# Fitting a helical minibinder to a ChrR-like cupin domain

How can a pair of helices grip a surface that mixes exposed backbone, small nonpolar patches and charges of both signs? That is the problem posed by this site, made mostly of strands and loops, on a ChrR-like cupin domain-containing protein from Alphaproteobacteria. Every structure and binding outcome here is computed, not measured.

Target: MQRAIPLRLGPLRRRANRVEESIMAGRGHRDIFRDEIDWKAASPGTRFAIFPIDEANPTAPAVVLTDFEPGEVVAPHAHDSNYFEYILAGEQTVGKTRFGAGDIRMVKRGTGYGPIRVGPEGCSVLIIFEDGSRTAPESRPRQRRSATAE

Starting binder, 85 residues: GLEDLTTEELEALLAELKAEEQGKFNELMGYKALKDASPPGSIMNKMYQKEIDALNDELDVLFVAARDVRKQLRVNAAEAAAANQ

Structure prediction before any mutation:
């Protein structure tokens, strides 16, 4: 699978005379273009990126972007923070309820939710966690997976 | 491109990508555990973080590739259905 998939070419044009990563320290804003997002894997078929609102305060809110591959099934889970979830693209189904682009889920801390069945086009979501120290990948895969906390 | 592959070739490619995702993710979890057990700021901790970053980059490439293959499979299925009309 090493067939040259040149996905992240944006940085090659950005060596420019622009101020580097220290811009955050000097200007009070940070611009992140879509092809520069530093995606992390949450599971084999799920990636995420976290954007803290106030990096100096870990409990300040954080925005999380999450992308699911088509057909993924997300096991039931809970988060130790209230959160707002907005479907950016694609669809997902929980029980008999189908969620598509533009739909919203608001969840109270500690509420178990799922399983989530991701649609055939995949699904992309934006999540706002009230407490950025509780964004959930920490509640994910554990060696006691066979004894899921549900 | 992917449009040049048959449905069978695309299905085989997807299976390879998914297996690779699983393998890389298992490696990622291993390095995360090693990093968590290492002293913060140590050379070992930084070395583990470099491996984690590299694996996340590889998983991102695999994520996009798997999604693109699934998209092409859906295109092929739609074309086959239309041809049967």
């Amino acid at each position: 699978m090493q067939r040259a998939i040149p996905l992240r070419l944006g940085p090659l044009r950005r060596r420019a005379n622009r101020v580097e990563e220290s811009i955050m320290a000097g200007r009070g804003h940070r611009d992140i273009f879509r092809d520069e997002i530093d995606w992390k894997a949450a599971s084999p078929g799920t990636r995420f990126a976290i954007f803290p609102i106030d990096e100096a305060n870990p409990t300040a809110p954080a925005v999380v972007l999450t992308d699911f591959e088509p057909g993924e099934v997300v096991a039931p889970h809970a988060h130790d923070s209230n959160y707002f979830e907005y479907i950016l693209a694609g669809e997902q189904t929980v029980g008999k309820t189908r969620f598509g682009a533009g739909d919203i889920r608001m969840v109270k801390r500690g509420t178990g939710y799922g399983p989530i069945r991701v649609g055939p086009e995949g699904c992309s979501v934006l999540i706002i966690f009230e407490d950025g120290s509780r964004t959930a990948p920490e509640s994910r895969p554990r060696q006691r997976r066979s004894a899921t906390a549900e | 491109g992917l449009e040049d592959l048959t449905t069978e070739e695309l299905e085989a490619l997807l299976a390879e990508l998914k297996a690779e995702e699983q393998g890389k993710f298992n490696e990622l979890m291993g390095y995360k555990a090693l990093k968590d057990a290492s002293p913060p700021g140590s050379i070992m901790n930084k070395m583990y973080q470099k491996e984690i970053d590299a694996l996340n980059d590889e998983l991102d490439v695999l994520f996009v590739a798997a999604r693109d293959v699934r998209k092409q499979l859906r295109v092929n299925a739609a074309e086959a259905a239309a041809a049967n009309q």

Each trial mutates the binder and is compared with the running best, initially the starting design.

## Helix 2 and its neighbors

Trial 1. Binder E16 has no steady contact, K18 forms salt bridges with target E69 and E72, D60 meets target W39 and R47, and R74 pairs with target E121. Does the E16Q, K18F, D60E, R74L variant hold on more tightly?

Prediction: Seemingly not; its grip loosens greatly. The pose shifts, and E60 keeps the old contacts, but F18 and L74 cannot form salt bridges. Those losses may explain the drop.

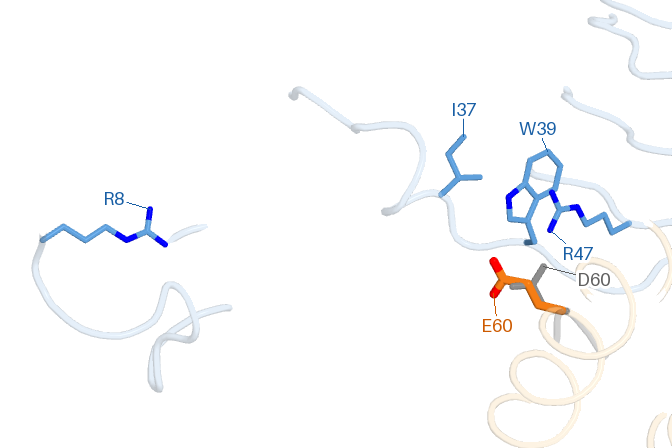
D60E near target W39 and R47, with the old side chain gray, the new one orange and target residues blue. These views use one predicted model apiece and draw its polar contacts as dashes; the text goes by what most predictions agree on, which may be fewer bonds.

Trial 2. Binder D60 packs on target W39 and forms a salt bridge with target R47. Does D60N strengthen or weaken binding?

Prediction: It strengthens it, and D60N joins the running best. In a shifted pose, N60 gives up the salt bridge but hydrogen-bonds to the backbone of target W39. An amide can donate hydrogen bonds and is cheaper to bury than a carboxylate, which may explain the gain.

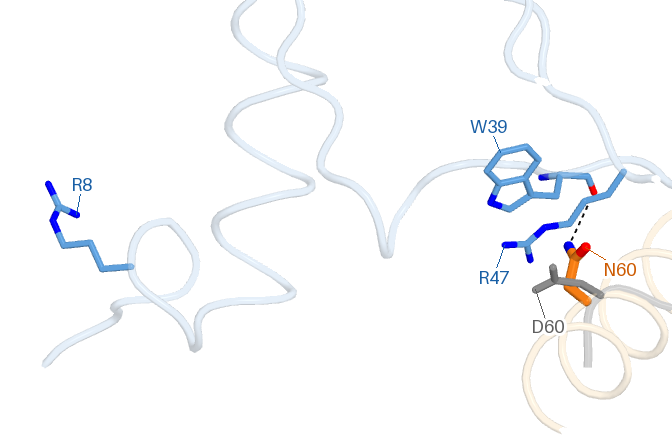
D60N near target R8, W39 and R47.

## Around the target's A41 to P44 stretch

Trial 3. Binder F25 lies across target A41 through P44, while A66 grazes target E69. Do F25N and A66R hurt or help binding?

Prediction: They hurt badly, and no reliable complex emerges. Losing the ring that covers this stretch is a plausible cause, though R66 may contribute.

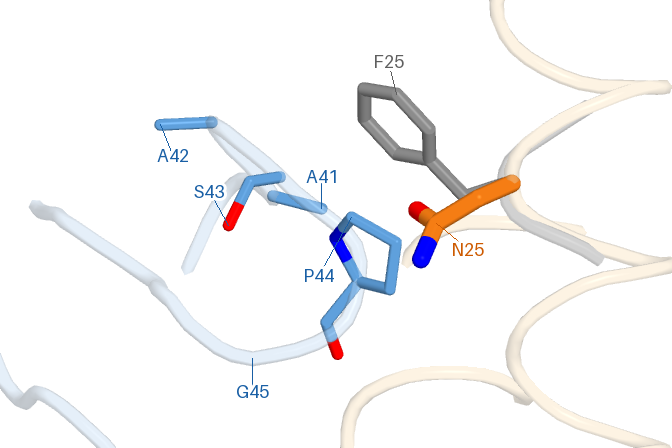
F25N, overlaid on the earlier pose, beside target A41 through G45.

Trial 4. Binder E21 rests on target P44, close to the like charge of target E69, and L59 only brushes target A41. What is the effect of E21R and L59H on binding?

Prediction: Positive, and both are carried forward. Both new residues pack on target P44 and hydrogen-bond to its backbone. Target E69 now forms salt bridges with binder R21 and R70 instead of K18, while N60 moves its hydrogen bond to target R47. Turning repulsion into attraction probably contributes.

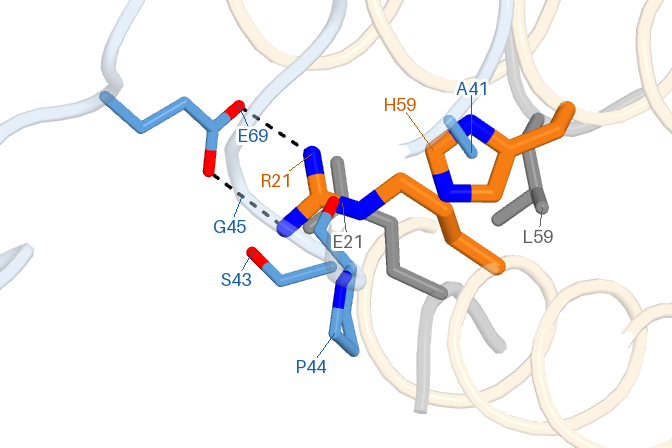
E21R and L59H near target A41, P44 and E69.

Trial 5. Binder D4 sits in a loop with no lasting target contact. Does the D4E variant hold on more tightly?

Prediction: Seemingly not; its grip stays similar, and D4 remains. E4 keeps the charge and also stays clear of the target.

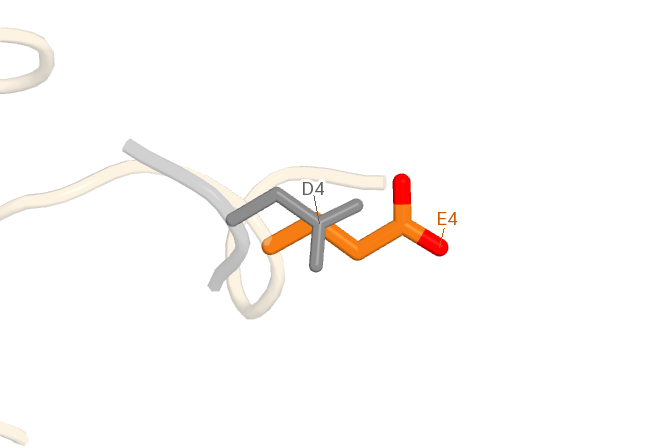
D4E, with no target residue close enough to draw.

Trial 6. Binder F25 covers target A41 through P44, N56 meets target K40 and A41, N60 meets target W39 and R47, and R70 pairs with target E69. Do F25Y, N56I, N60A and R70E strengthen or weaken binding?

Prediction: They weaken it sharply, leaving no dependable pose. I56 and A60 lack hydrogen-bonding side chains, and E70 would face another acid, but the causes cannot be separated.

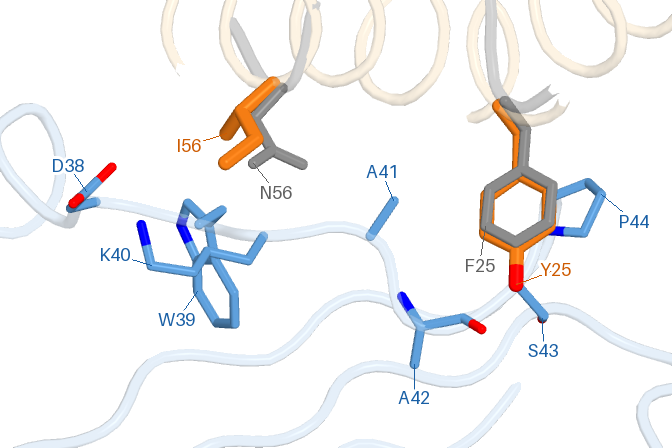
F25Y and N56I, overlaid on the earlier pose, beside target K40 through P44.

Trial 7. Binder D36, on helix 1, makes no steady target contact. Does D36A hurt or help binding?

Prediction: Neither, so it is not kept. A36 makes no steady contact either, suggesting that this charge matters little.

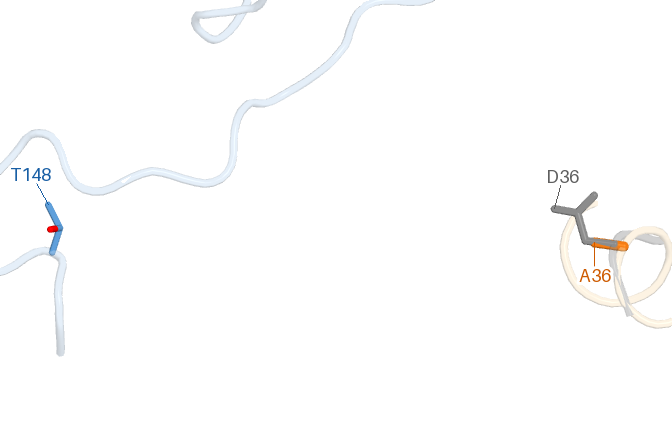
D36A near target T148.

## From the target's W39 to E69

Trial 8. Binder F63 packs against target G45, T46, R47, D67 and E69. What is the effect of F63V on binding?

Prediction: Strongly negative. V63 reaches only target R47. A short, branched side chain apparently cannot cover the patch that the ring spans.

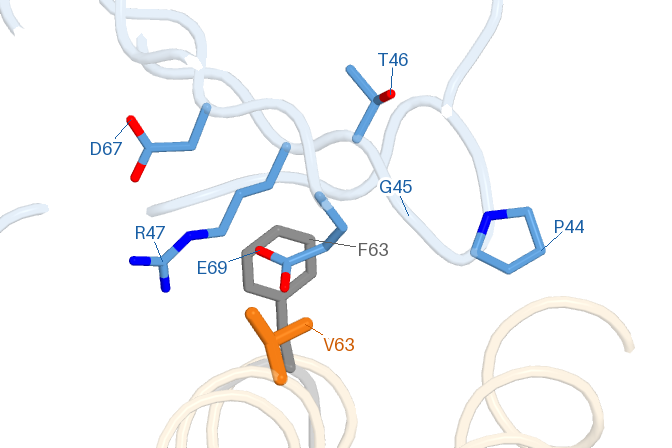
F63V near target G45, T46, R47, D67 and E69.

Trial 9. Binder R21 bonds to target P44 and E69, while D36 has no partner. Does the R21F, D36N variant hold on more tightly?

Prediction: Seemingly not; its grip loosens greatly. The pose shifts, and F21 takes over target A41 through S43 from binder F25. Since D36A is neutral, the likelier cause is F21, which loses arginine's polar bonds and displaces existing packing.

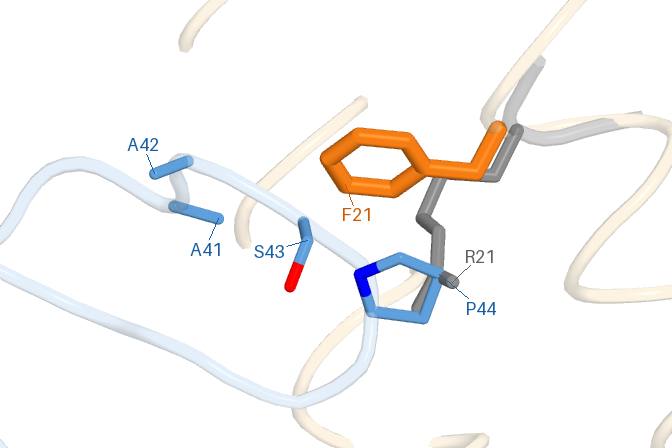
R21F, with the old binder overlaid on the new pose, beside target A41 through P44.

Trial 10. Binder N56 packs on target K40 and bonds to the backbone of target A41, while F63 covers the patch around target R47. Do N56E and F63Y strengthen or weaken binding?

Prediction: Neither; binding stays about the same, and the running best stands. E56 preserves the old contacts. Y63 keeps most of the packing and hydrogen-bonds to the backbone of target D67, so either ring seems to fit.

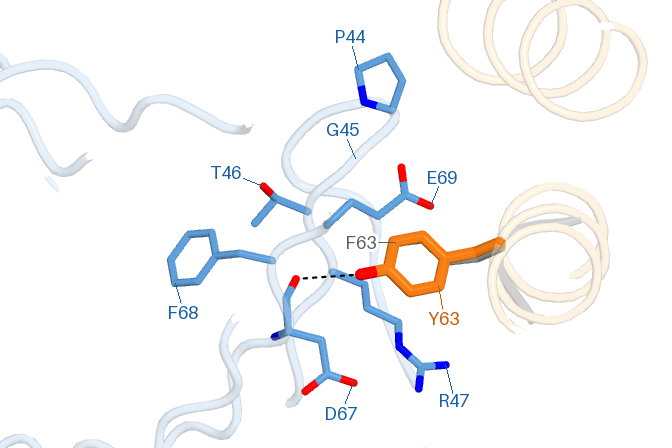
F63Y, with the old binder overlaid on the new pose, near target R47, D67 and E69.

Trial 11. Binder L28 skims target A41, F63 covers its patch, R67 sits near the like charge of target R47, and R74 pairs with target E121. Do L28R, F63Y, R67N and R74Q hurt or help binding?

Prediction: They hurt badly. R28 gains a backbone hydrogen bond to target A41, but Y63 covers less, N67 has no steady contact and Q74 loses the salt bridge. The missing ion pair is one suspect among several.

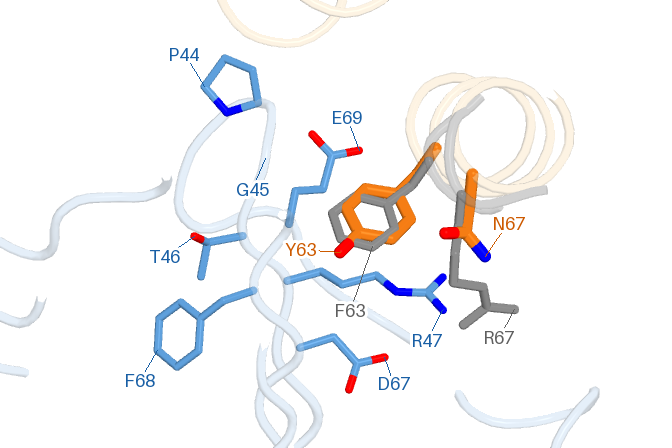
F63Y and R67N near target R47, D67 and E69.

Trial 12. Binder H59 packs on target A41 and P44, bonding to the latter's backbone. What is the effect of H59I on binding?

Prediction: Neutral, so H59 stays. I59 touches only target A41, and binder R74 loses its salt bridge. Neither lost bond seems essential alone, which hints that E21R drives the gain in trial 4.

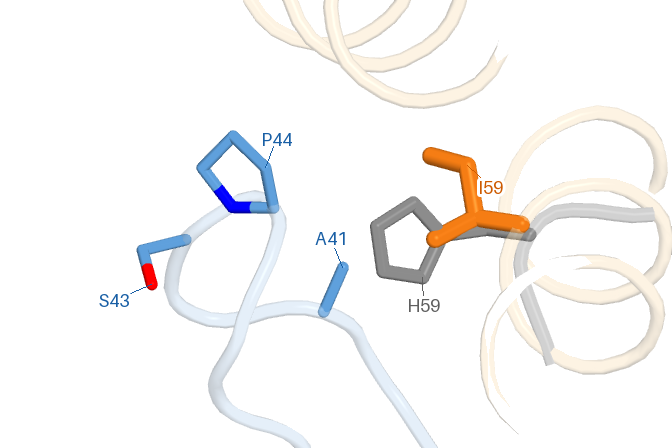
H59I near target A41, S43 and P44.

Trial 13. Binder R21 links target P44 and E69, and F63 rests on the patch around target R47. Does the R21I, F63Y variant hold on more tightly?

Prediction: Seemingly not; its grip loosens greatly. Y63 bonds to the backbone of target D67 and E69, while I21 merely packs on target P44. Tyrosine is tolerated in trial 10, so losing arginine's polar bonds is the likelier cause.

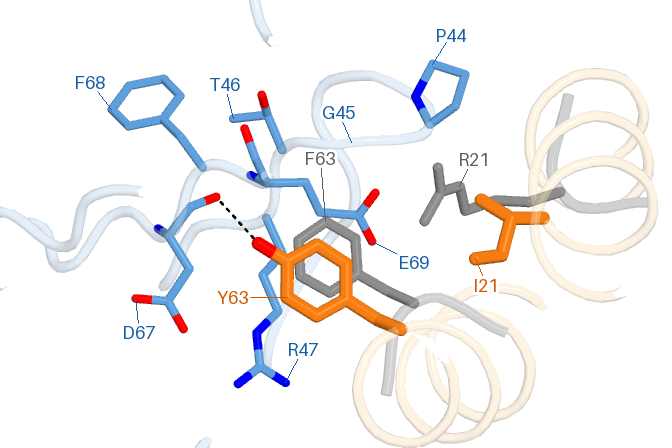
F63Y and R21I near target P44, D67 and E69.

Trial 14. Binder N60 packs on target W39 and bonds to target R47, which F63 also touches. Do N60G and F63D strengthen or weaken binding?

Prediction: They weaken it severely, and no convincing pose is found. Glycine removes the side-chain contacts and may loosen the helix, while D63 replaces the ring with an acid near target D67 and E69.

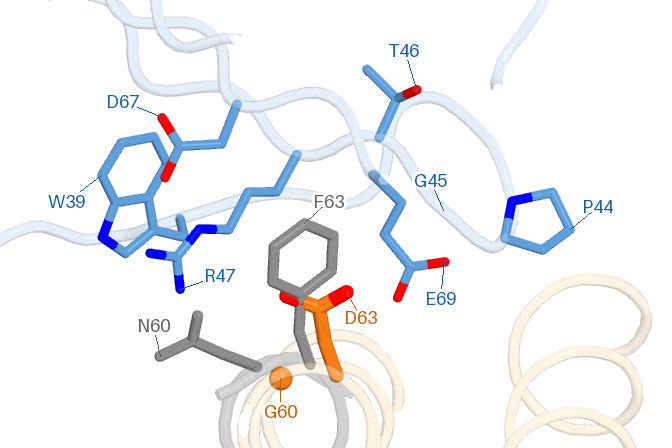
N60G and F63D near target W39, R47, D67 and E69.

Trial 15. Binder N60 sits against target W39 and hydrogen-bonds to target R47. Does N60Y hurt or help binding?

Prediction: It hurts. Y60 packs on target L9 and W39 but loses the bond to R47. A compact amide appears to suit this spot better than a bulky ring.

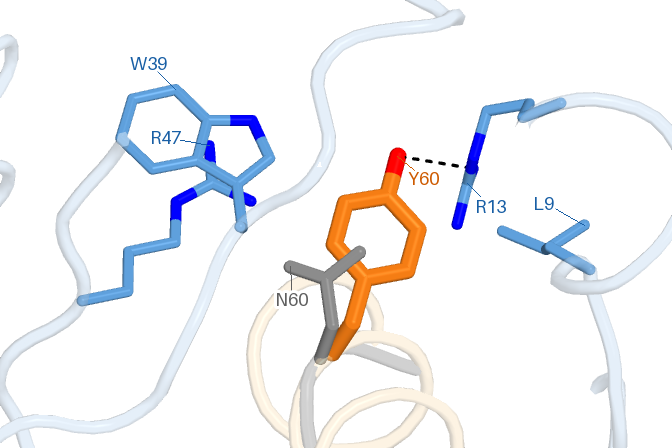
N60Y, with the old binder overlaid on the new pose, near target L9, W39 and R47.

## The rim and its links to the center

Trial 16. Binder L14 and A54 have no steady contacts, A66 grazes target E69, and R74 packs and pairs with target E121. What is the effect of L14K, A54R, A66I and R74K on binding?

Prediction: Positive, and all four enter the running best. The pose shifts, K74 keeps the salt bridge, and binder H59 gains a hydrogen bond to the backbone of target S43. The other new side chains make little or no contact, so the source of the gain is unclear.

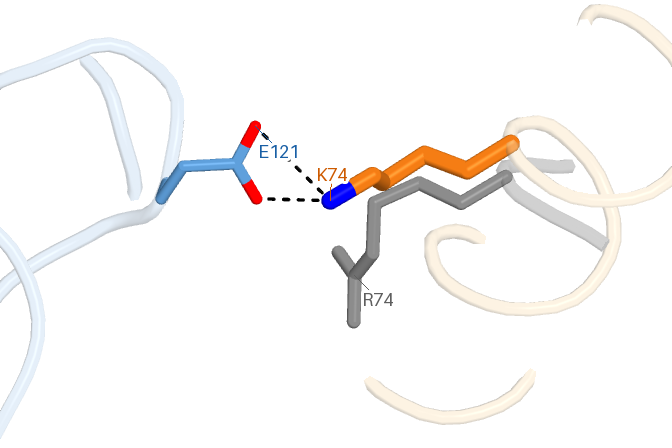
R74K beside target E121.

Trial 17. Binder Q22 brushes target P44, and F63 spans the patch around target R47. Does the Q22L, F63L variant hold on more tightly?

Prediction: Seemingly not; its grip loosens greatly, with no trustworthy pose. L22 may contribute, but the result echoes F63V and suggests that position 63 needs a flat ring.

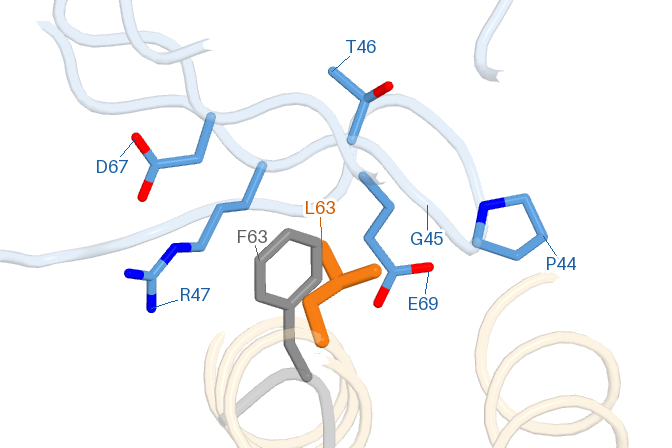
F63L, overlaid on the earlier pose, near target G45, R47 and E69.

Trial 18. Binder Q22 skims target P44, while D57 pairs with target R14 but lies near target D38. Do Q22I and D57N strengthen or weaken binding?

Prediction: Neither; binding stays about the same, and they are not kept. In a shifted pose, I22 packs on target P44, and N57 sheds both an attraction and a repulsion. These changes may cancel.

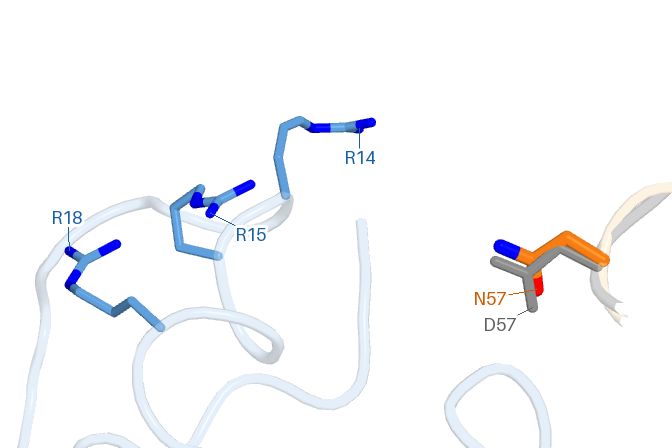
D57N near target R14, R15 and R18.

## What the predictions favor

The overall best is the trial 16 design, carrying L14K, E21R, A54R, L59H, D60N, A66I and R74K. Its modelled interface is confident, and it is predicted to bind far better than the start.

Final binder: GLEDLTTEELEALKAELKAERQGKFNELMGYKALKDASPPGSIMNKMYQKEIDRLNDEHNVLFVAIRDVRKQLKVNAAEAAAANQ

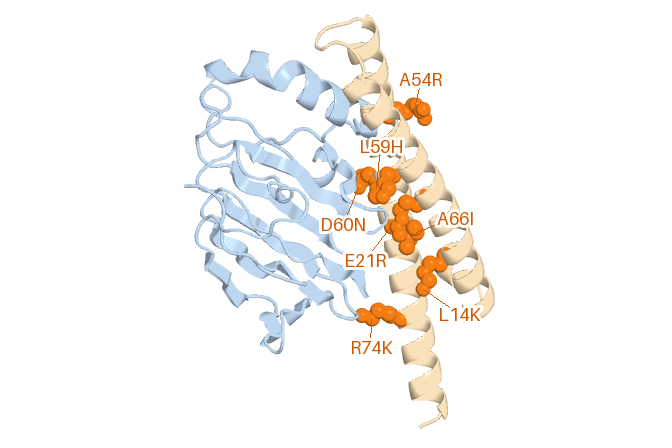
The final complex, with the target pale blue, the binder pale orange and the side chains changed from the start as orange spheres.

The predictions favor an aromatic ring at binder position 63, over target G45 to R47, D67 and E69. Phenylalanine serves, and tyrosine can be tolerated. Binder F25, covering target A41 through P44, also looks worth keeping, although it is never mutated alone.

Around these rings, the models favor arginine at binder position 21 for target P44 and E69, and asparagine at 60 for target W39 and R47. The best design also places positive side chains at 70 and 74, facing target E69 and E121, and a polar one at 56 for the backbone of target A41. Position 59 accepts histidine or isoleucine.

The predictions argue against nonaromatic residues at binder position 63, nonpolar ones at 21, aspartate or tyrosine at 60, and probably any acid facing target E69.